Interviewer: A tryptophan on a helix stands out at this site. The target is an N-acetyltransferase domain-containing protein from Nocardiaceae: MSTEVRLNTALERFEIHVDGAIAGYAEYQDTQSERAFVHTEIYPSYEGQGYGRDLLEAALNSTAADKLGALPMCPMVHHFIQTRPEYLVMVPHWARDSLNLPQ

The starting antibody Fv is: VH: EVQLVESGGALVQPGRSLRLSCAASGFTISNNVMHWVRQAPGKGLEWVSGILASLGVTGYADSVKGRFTISRDNAKNSLYLQVNSLRAEDTALYYCVKGFFRRKLDDDTEEDQEYWGQGTLVTVSS VL: DIVMTQFPLSLPVTPGEPASISCRSSQSLETLNGNNKLDWYLQKPGQSPQLLIYLASNRASGVPDRFSGSGSGTDFTLKISRVEAEDVGVYYCMQSAGPTTFGQGTRLEIK

Here is the predicted structure of the unmutated complex.
Amino acid sequence: MSTEVRLNTALERFEIHVDGAIAGYAEYQDTQSERAFVHTEIYPSYEGQGYGRDLLEAALNSTAADKLGALPMCPMVHHFIQTRPEYLVMVPHWARDSLNLPQ
Amino acid sequence: EVQLVESGGALVQPGRSLRLSCAASGFTISNNVMHWVRQAPGKGLEWVSGILASLGVTGYADSVKGRFTISRDNAKNSLYLQVNSLRAEDTALYYCVKGFFRRKLDDDTEEDQEYWGQGTLVTVSS
Amino acid sequence: DIVMTQFPLSLPVTPGEPASISCRSSQSLETLNGNNKLDWYLQKPGQSPQLLIYLASNRASGVPDRFSGSGSGTDFTLKISRVEAEDVGVYYCMQSAGPTTFGQGTRLEIK
């Protein structure tokens, strides 16, 4: 089994591919200093197999490498970040109350 | 040419409300984080509030939280600050501020810049 | 909140000489991605503030190369290699690593 997360800049999304087939994606919109994750989906046949975690780890790590913060606007990324302090630090403090995240 | 024109500042009594406006031109506010920053007469700068205009994510300084509301109208390319329950310490010149992209760009597109308006004066006096 | 302390508060300089302004934060301004979220502003008399330096060391567009920023963590410095008359005004540091706060300002004057 082969998994790969790719950045698709033309579609403004990260994609997870399993054995060459797209299994899900995380769409984003970039601002001046942050990447806003606005929609995340794992296709039904791939659910429950850890692909969401793999996708979001790669997406957030790539975002940090691009020197951007993160805005978790969709439920999957919000929950992911809320439970992982190493990624919560990427969320700008000015936005945390609005996003219902700890200071 | 980027321009930010604030309006709505006035002399008012404590406890009253005002709506500050910022008309933006030369760029689209929906692509930006916009801010309000104030400066009391003869004093330094204080950040008041910010908004990511496309998605409506907002933030407020503790000193104004619960009393001030930032908003925008992307179709009118305008930023607003509703300022309620005004106090003497809210007396200040209120600036509208456009943020800018802070990461390096690869090509020779025009470089983005931060812009400030001229400010609108709010005076709260009994 | 992160407290920003500037020094000196008043800086008289002779034109053509260097100037140095310091800014200290109560907490580290360095983020996970290695950026220091510290900006420098100049407010010339009667004008709105203008951004000089962002992320500790990057000059904003149109800012002369006699301005430079340095530092990391909690200690930051703005340097002007040769002060000119148009550099008069109040300089502010600003942090955005937490809820945004400004230093109290440094007034630069020609003596």
């Amino acid at each position: 089994m082969s998994t790969e997360v790719r950045l698709n800049t033309a579609l403004e999304r990260f994609e997870i591919h399993v054995d060459g087939a797209i299994a899900g994606y995380a769409e984003y919109q970039d601002t001046q200093s942050e990447r806003a994750f606005v929609h995340t989906e794992i296709y039904p046949s791939y659910e429950g197999q850890g692909y969401g975690r793999d996708l979001l780890e790669a997406a957030l790590n790539s975002t940090a490498a691009d020197k951007l913060g993160a805005l978790p606007m969709c439920p999957m990324v919000h929950h992911f970040i809320q439970t992982r302090p190493e990624y919560l630090v990427m969320v700008p403090h000015w936005a945390r109350d609005s996003l219902n995240l700890p200071q | 040419e980027v321009q930010l024109v604030e309006s709505g500042g006035a002399l008012v009594q404590p406890g009253r409300s005002l709506r500050l406006s910022c008309a933006a031109s030369g760029f689209t506010i929906s692509n930006n984080v916009m801010h309000w920053v104030r400066q009391a007469p003869g004093k330094g700068l204080e950040w008041v509030s910010g908004i990511l205009a496309s998605l409506g994510v907002t933030g407020y300084a503790d000193s104004v939280k619960g009393r001030f509301t930032i908003s925008r109208d992307n179709a009118k390319n305008s930023l607003y600050l509703q300022v309620n329950s005004l106090r003497a310490e809210d007396t200040a010149l209120y600036y509208c501020v456009k943020g800018f992209f802070r990461r390096k760009l690869d090509d020779d597109t025009e470089e983005d810049q931060e812009y400030w308006g001229q400010g609108t004066l709010v005076t709260v006096s009994s | 909140d992160i407290v920003m302390t500037q020094f000196p508060l008043s800086l008289p300089v002779t034109p053509g000489e260097p100037a140095s302004i310091s800014c200290r934060s109560s907490q580290s301004l360095e983020t996970l991605n290695g950026n220091n979220k510290l900006d420098w502003y100049l407010q010339k008399p009667g004008q709105s503030p203008q951004l000089l330096i962002y992320l500790a060391s990057n000059r904003a567009s149109g800012v002369p190369d006699r301005f430079s920023g340095s530092g990391s963590g909690t200690d930051f410095t703005l340097k002007i290699s040769r002060v000119e008359a148009e550099d008069v005004g109040v300089y502010y540091c600003m942090q955005s690593a937490g809820p945004t706060t400004f230093g109290q300002g440094t007034r630069l004057e020609i003596k």

How do they meet?

Designer: That tryptophan, W94, lies against H:V33, H:W47 and H:V57. H: and L: mark the heavy and light chains, target residues have no prefix, and numbering is sequential along each chain. All structures and binding changes here are computed predictions, not observations.

Interviewer: Claim: the H:L55N, H:T58L mutant binds better than the starting design. Agree?

Designer: Disagree; predicted binding is far worse. In CDR-H2, H:L55 covers V38 and M73, while H:T58 makes a backbone hydrogen bond to S98. Polar asparagine probably suits that greasy patch poorly, but the mutant has no reliable pose to check.

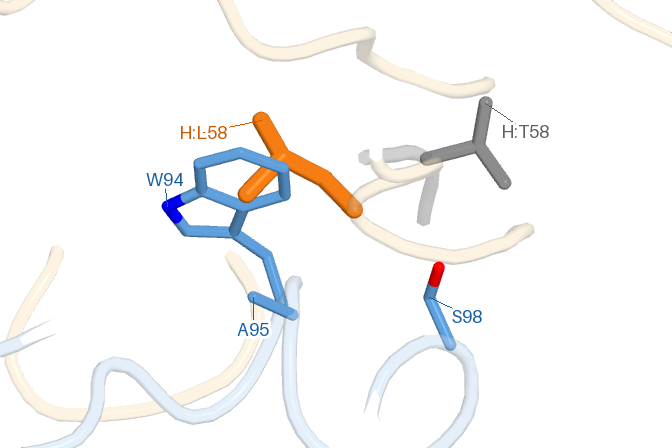
H:T58L overlaid on the earlier pose near W94, A95 and S98, with the old side chain gray, the new orange and target residues blue. Throughout, dashed lines are the polar contacts of just the one model drawn; a bond that most other predictions lack is treated as absent in the text.

Interviewer: Consider H:S54H with H:L55T. Do they raise, lower or preserve binding?

Designer: They lower it sharply in the model. H:S54, also in CDR-H2, only grazes Q29. Histidine adds bulk there and threonine offers V38 and M73 less hydrocarbon, though the uncertain pose leaves the cause open.

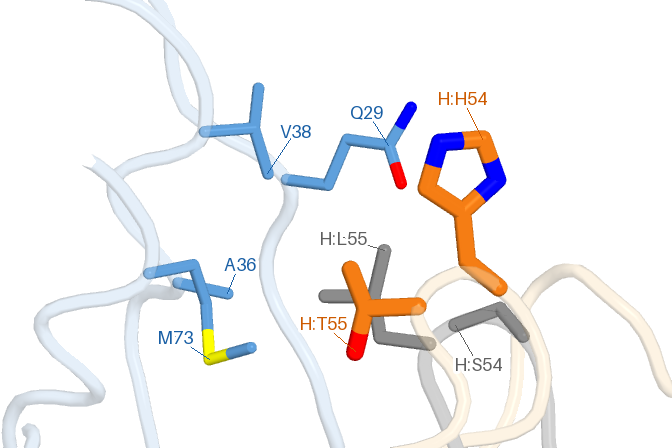
H:S54H and H:L55T with Q29, A36, V38 and M73.

Interviewer: Pick the word for H:L55I with L:G98S: stronger or weaker?

Designer: Weaker, by prediction, again without a trustworthy pose. Isoleucine stays hydrophobic but branches nearer the backbone, so shape may matter. Alternatively, CDR-L3 may need its flexible glycine, which brushes H93.

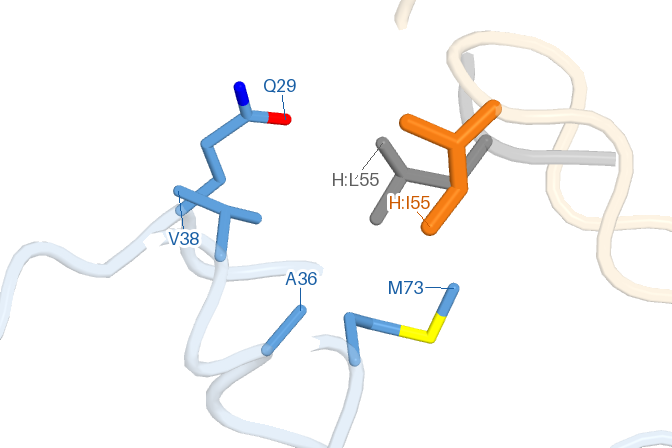
H:L55I overlaid on the earlier pose near V38 and M73.

Interviewer: Does H:V57I with H:F100L outperform the starting design?

Designer: Yes, by a large predicted margin, making it the running best. In CDR-H2, H:I57 keeps M73, W94 and A95 and trades L99 for L71, plausibly filling that hydrophobic hollow better. In CDR-H3, H:L100 skims S33, where phenylalanine had no stable contact. H:H35 also meets W94, and CDR-H3 gains backbone hydrogen bonds to Q32 and S33, although the S98 bond goes. Neither replacement can take sole credit.

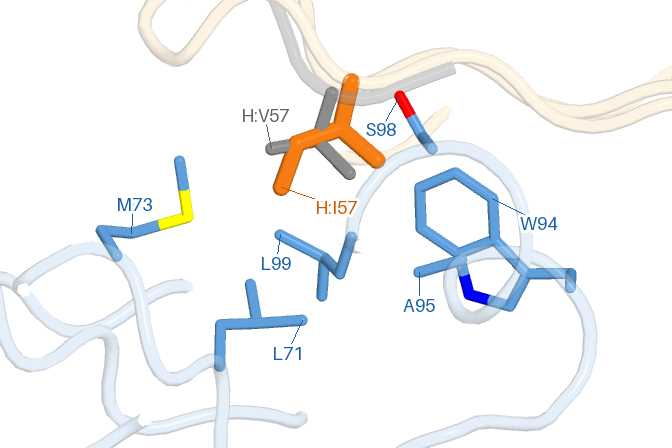
H:V57I among L71, M73, W94, A95 and L99.

Interviewer: Is H:G99E with L:S96G likely to hurt?

Designer: Yes, predicted binding falls steeply. The CDR-H3 glycine just skirts Q32. Glutamate hydrogen-bonds to S33 but brings its negative charge near E34, a likely repulsion, and H:L55 loses M73. CDR-L3 position 96 stays marginal to H93 either way.

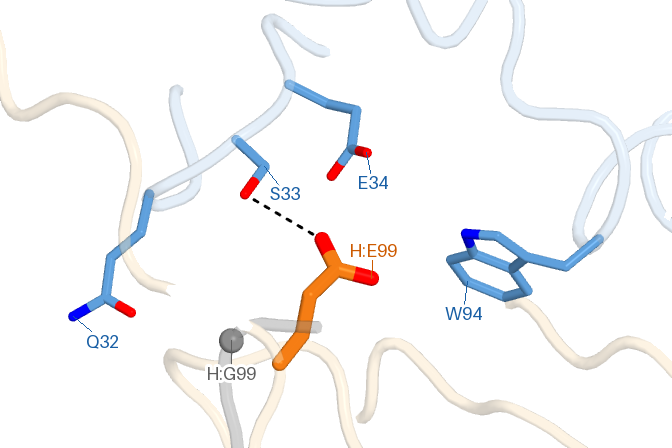
H:G99E near Q32, S33 and E34.

Interviewer: Do H:L105N and L:L32P cost us any binding?

Designer: No, the model shows a gain, and both carry forward. In CDR-L1, proline shifts the contact from P85 and E86 to E86 and V89, perhaps stiffening the loop. In CDR-H3, asparagine gives up leucine's contact with K67, while H:K98 gains a hydrogen bond to Q32.

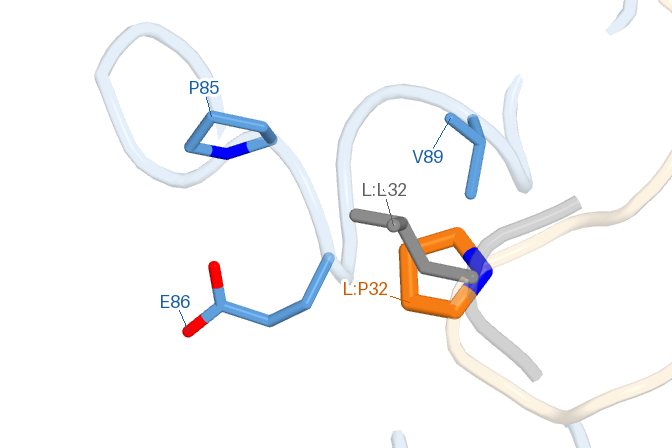
L:L32P beside P85, E86 and V89.

Interviewer: Claim: H:K104P improves on the running best. Agree?

Designer: Agree, it is predicted to bind better, and it stays. The CDR-H3 lysine only brushes D30, T31, Q32 and L68, and proline merely grazes K67. However, H:R102 now lies against Q32 and hydrogen-bonds to its backbone, while H:E111 loses its bond there. L:P99 also reaches Q103. I infer that proline helps by shaping the loop.

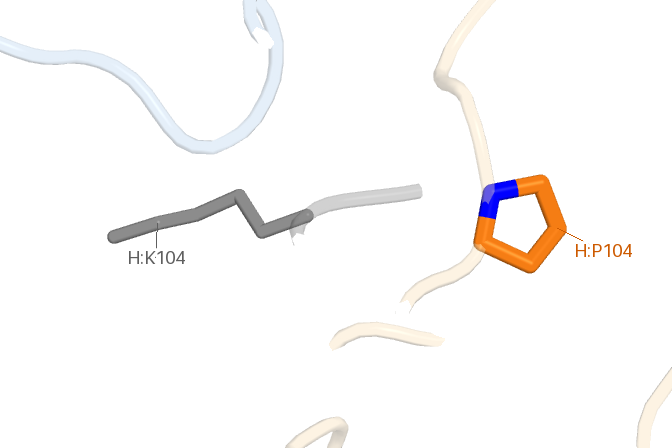
H:K104P, with no target residue close enough to draw.

Interviewer: Consider H:L55F with L:T31I. Is binding raised, lowered or preserved?

Designer: Lowered, the model says. Leucine now touches M73, whereas phenylalanine also spreads over Q29, A36 and V38. CDR-L1 position 31 keeps V89. Yet H:R102 loses its packing against Q32, L:K37 its hydrogen bond to V89, and L:P99 its contact with Q103. The larger side chains may unsettle the wider fit.

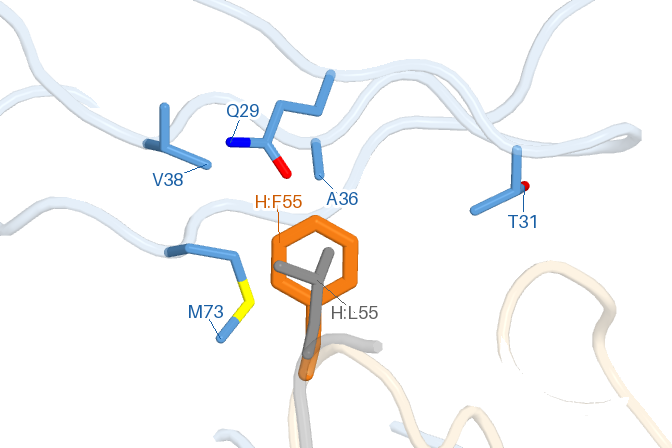
H:L55F with Q29, A36, V38 and M73.

Interviewer: Stronger or weaker with H:N32Y and H:L55F?

Designer: Much weaker, as computed. Tyrosine in CDR-H1 presses against Q32, which asparagine hardly reaches, and phenylalanine spreads as before. L:P99 loses Q103, but the contacts don't explain so large a drop.

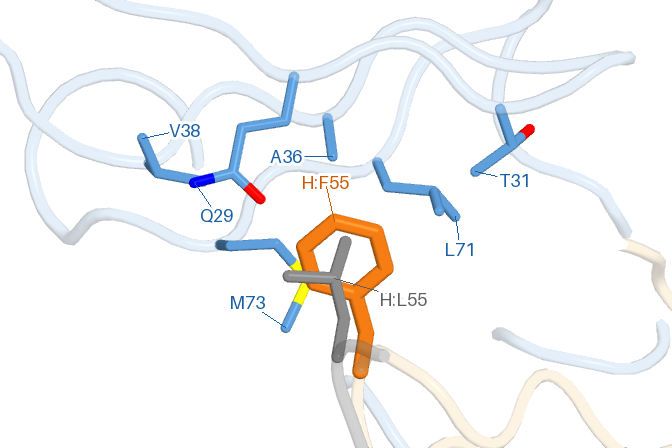
H:L55F near Q29, A36, V38, L71 and M73.

Interviewer: Does H:G99A with L:N58D outperform the running best?

Designer: No, it underperforms badly in the prediction. Neither original residue has a lasting target contact. Alanine now meets Q32, and the CDR-L2 aspartate forms a salt bridge with K67, but H:F101 loses W94 and H:R102 loses Q32. Given the glutamate mutant too, CDR-H3 may need glycine at 99.

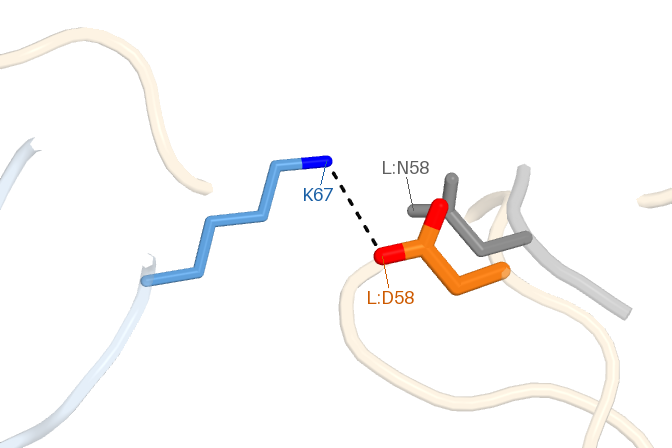
L:N58D and target K67.

Interviewer: Are H:L55F and H:N105L likely to hurt?

Designer: Yes, modelled binding drops. Phenylalanine adds Q29, T31 and A36 to M73, and the restored leucine rests against K67, which asparagine only skims. These added contacts don't account for the decline.

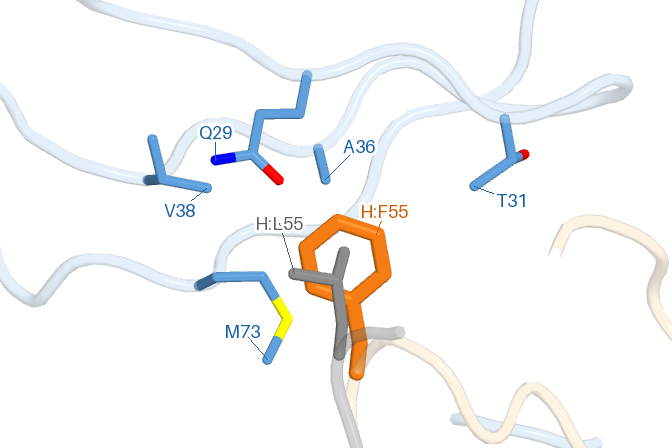
H:L55F beside Q29, T31, A36 and M73.

Interviewer: Does H:L55F with L:N33A cost us anything?

Designer: Yes, some binding is predicted to be lost. Alanine in CDR-L1 cannot make asparagine's hydrogen bond to the E86 backbone. Phenylalanine again covers more surface, while H:R102's packing against Q32 and L:P99's against Q103 disappear. Either replacement could be responsible.

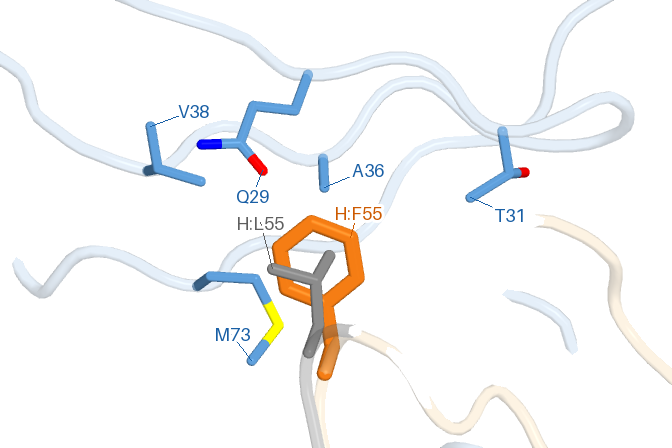
H:L55F with Q29, A36, V38 and M73.

Interviewer: Claim: L:A97Y beats the running best. Agree?

Designer: Disagree; its computed binding is worse. This CDR-L3 position keeps its backbone hydrogen bond to H93, and the ring adds no contact. The contacts leave the loss unexplained.

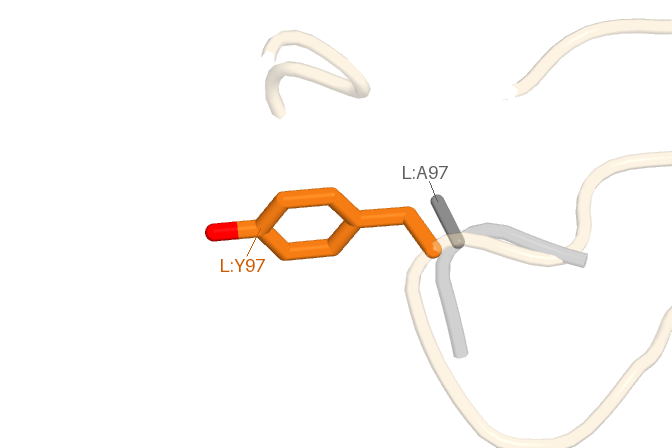
L:A97Y, with no target residue near enough to show.

Interviewer: Consider H:N32Y alone. Does it raise, lower or preserve binding?

Designer: It lowers predicted binding greatly. Tyrosine again leans on Q32, while H:I57 loses L71 and A95, suggesting that the ring shifts the binder. This replacement could by itself account for the steep fall when paired with H:L55F.

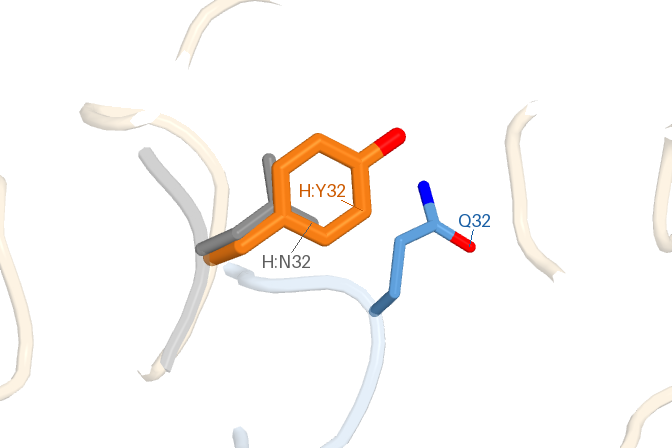
H:N32Y beside target Q32.

Interviewer: Stronger or weaker for H:L52D with H:G59V?

Designer: Far weaker in the model, with no dependable pose. In CDR-H2, H:L52 rests against T31 and H:G59 just reaches W94. Aspartate might bury a charge, and valine might crowd the tryptophan.

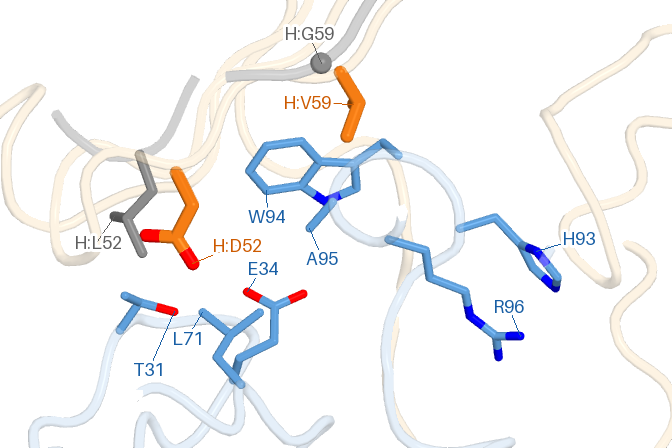
H:L52D and H:G59V overlaid on the earlier pose near T31, E34 and W94.

Interviewer: Does H:R102S with H:R103D outperform the running best?

Designer: No, it is predicted to underperform. In CDR-H3, serine still touches Q32 but loses arginine's hydrogen bond to that backbone and its contact with S33. Aspartate loses K67 despite the opposite charge. The arginines' reach probably matters.

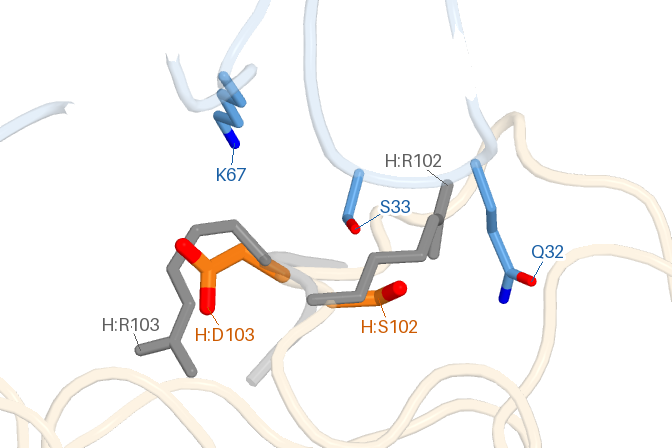
H:R102S and H:R103D near Q32, S33 and K67.

Interviewer: Which design comes out best overall?

Designer: The one carrying H:V57I, H:F100L, H:K104P, H:L105N and L:L32P. It has a confidently modelled interface and far better predicted binding than the start: VH: EVQLVESGGALVQPGRSLRLSCAASGFTISNNVMHWVRQAPGKGLEWVSGILASLGITGYADSVKGRFTISRDNAKNSLYLQVNSLRAEDTALYYCVKGLFRRPNDDDTEEDQEYWGQGTLVTVSS VL: DIVMTQFPLSLPVTPGEPASISCRSSQSLETPNGNNKLDWYLQKPGQSPQLLIYLASNRASGVPDRFSGSGSGTDFTLKISRVEAEDVGVYYCMQSAGPTTFGQGTRLEIK

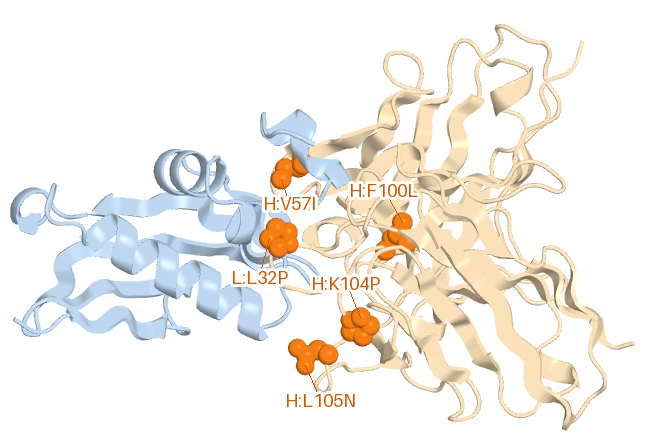
The final complex, with the target pale blue, the binder pale orange and changed side chains as orange spheres.

Interviewer: What does this target want from a binder?

Designer: The predictions favor a hydrophobic, largely aromatic cradle for W94, formed by H:V33, H:H35, H:W47 and H:F101. Beside it they favor aliphatic side chains: H:I57 against L71, M73, W94 and A95, H:L55 against M73, and H:L52 against T31.

The Q32 loop suits polar partners, H:R102 and H:D112, with proline at H:104 apparently setting the shape of CDR-H3. H:R103 reaches K67, and H:K65 pairs with D97. On the light chain, L:P32 lies against P85 and V89, L:N33 and L:K37 hydrogen-bond to the target's backbone, and small L:A97 bonds to H93 through its own.

The predictions disfavor tyrosine at H:32 or L:97. They also argue against replacing H:L55 or H:G99, or putting an acid near E34, though those replacements always come paired with another. Extra local contact often accompanies weaker predicted binding, so judge each replacement by the whole interface.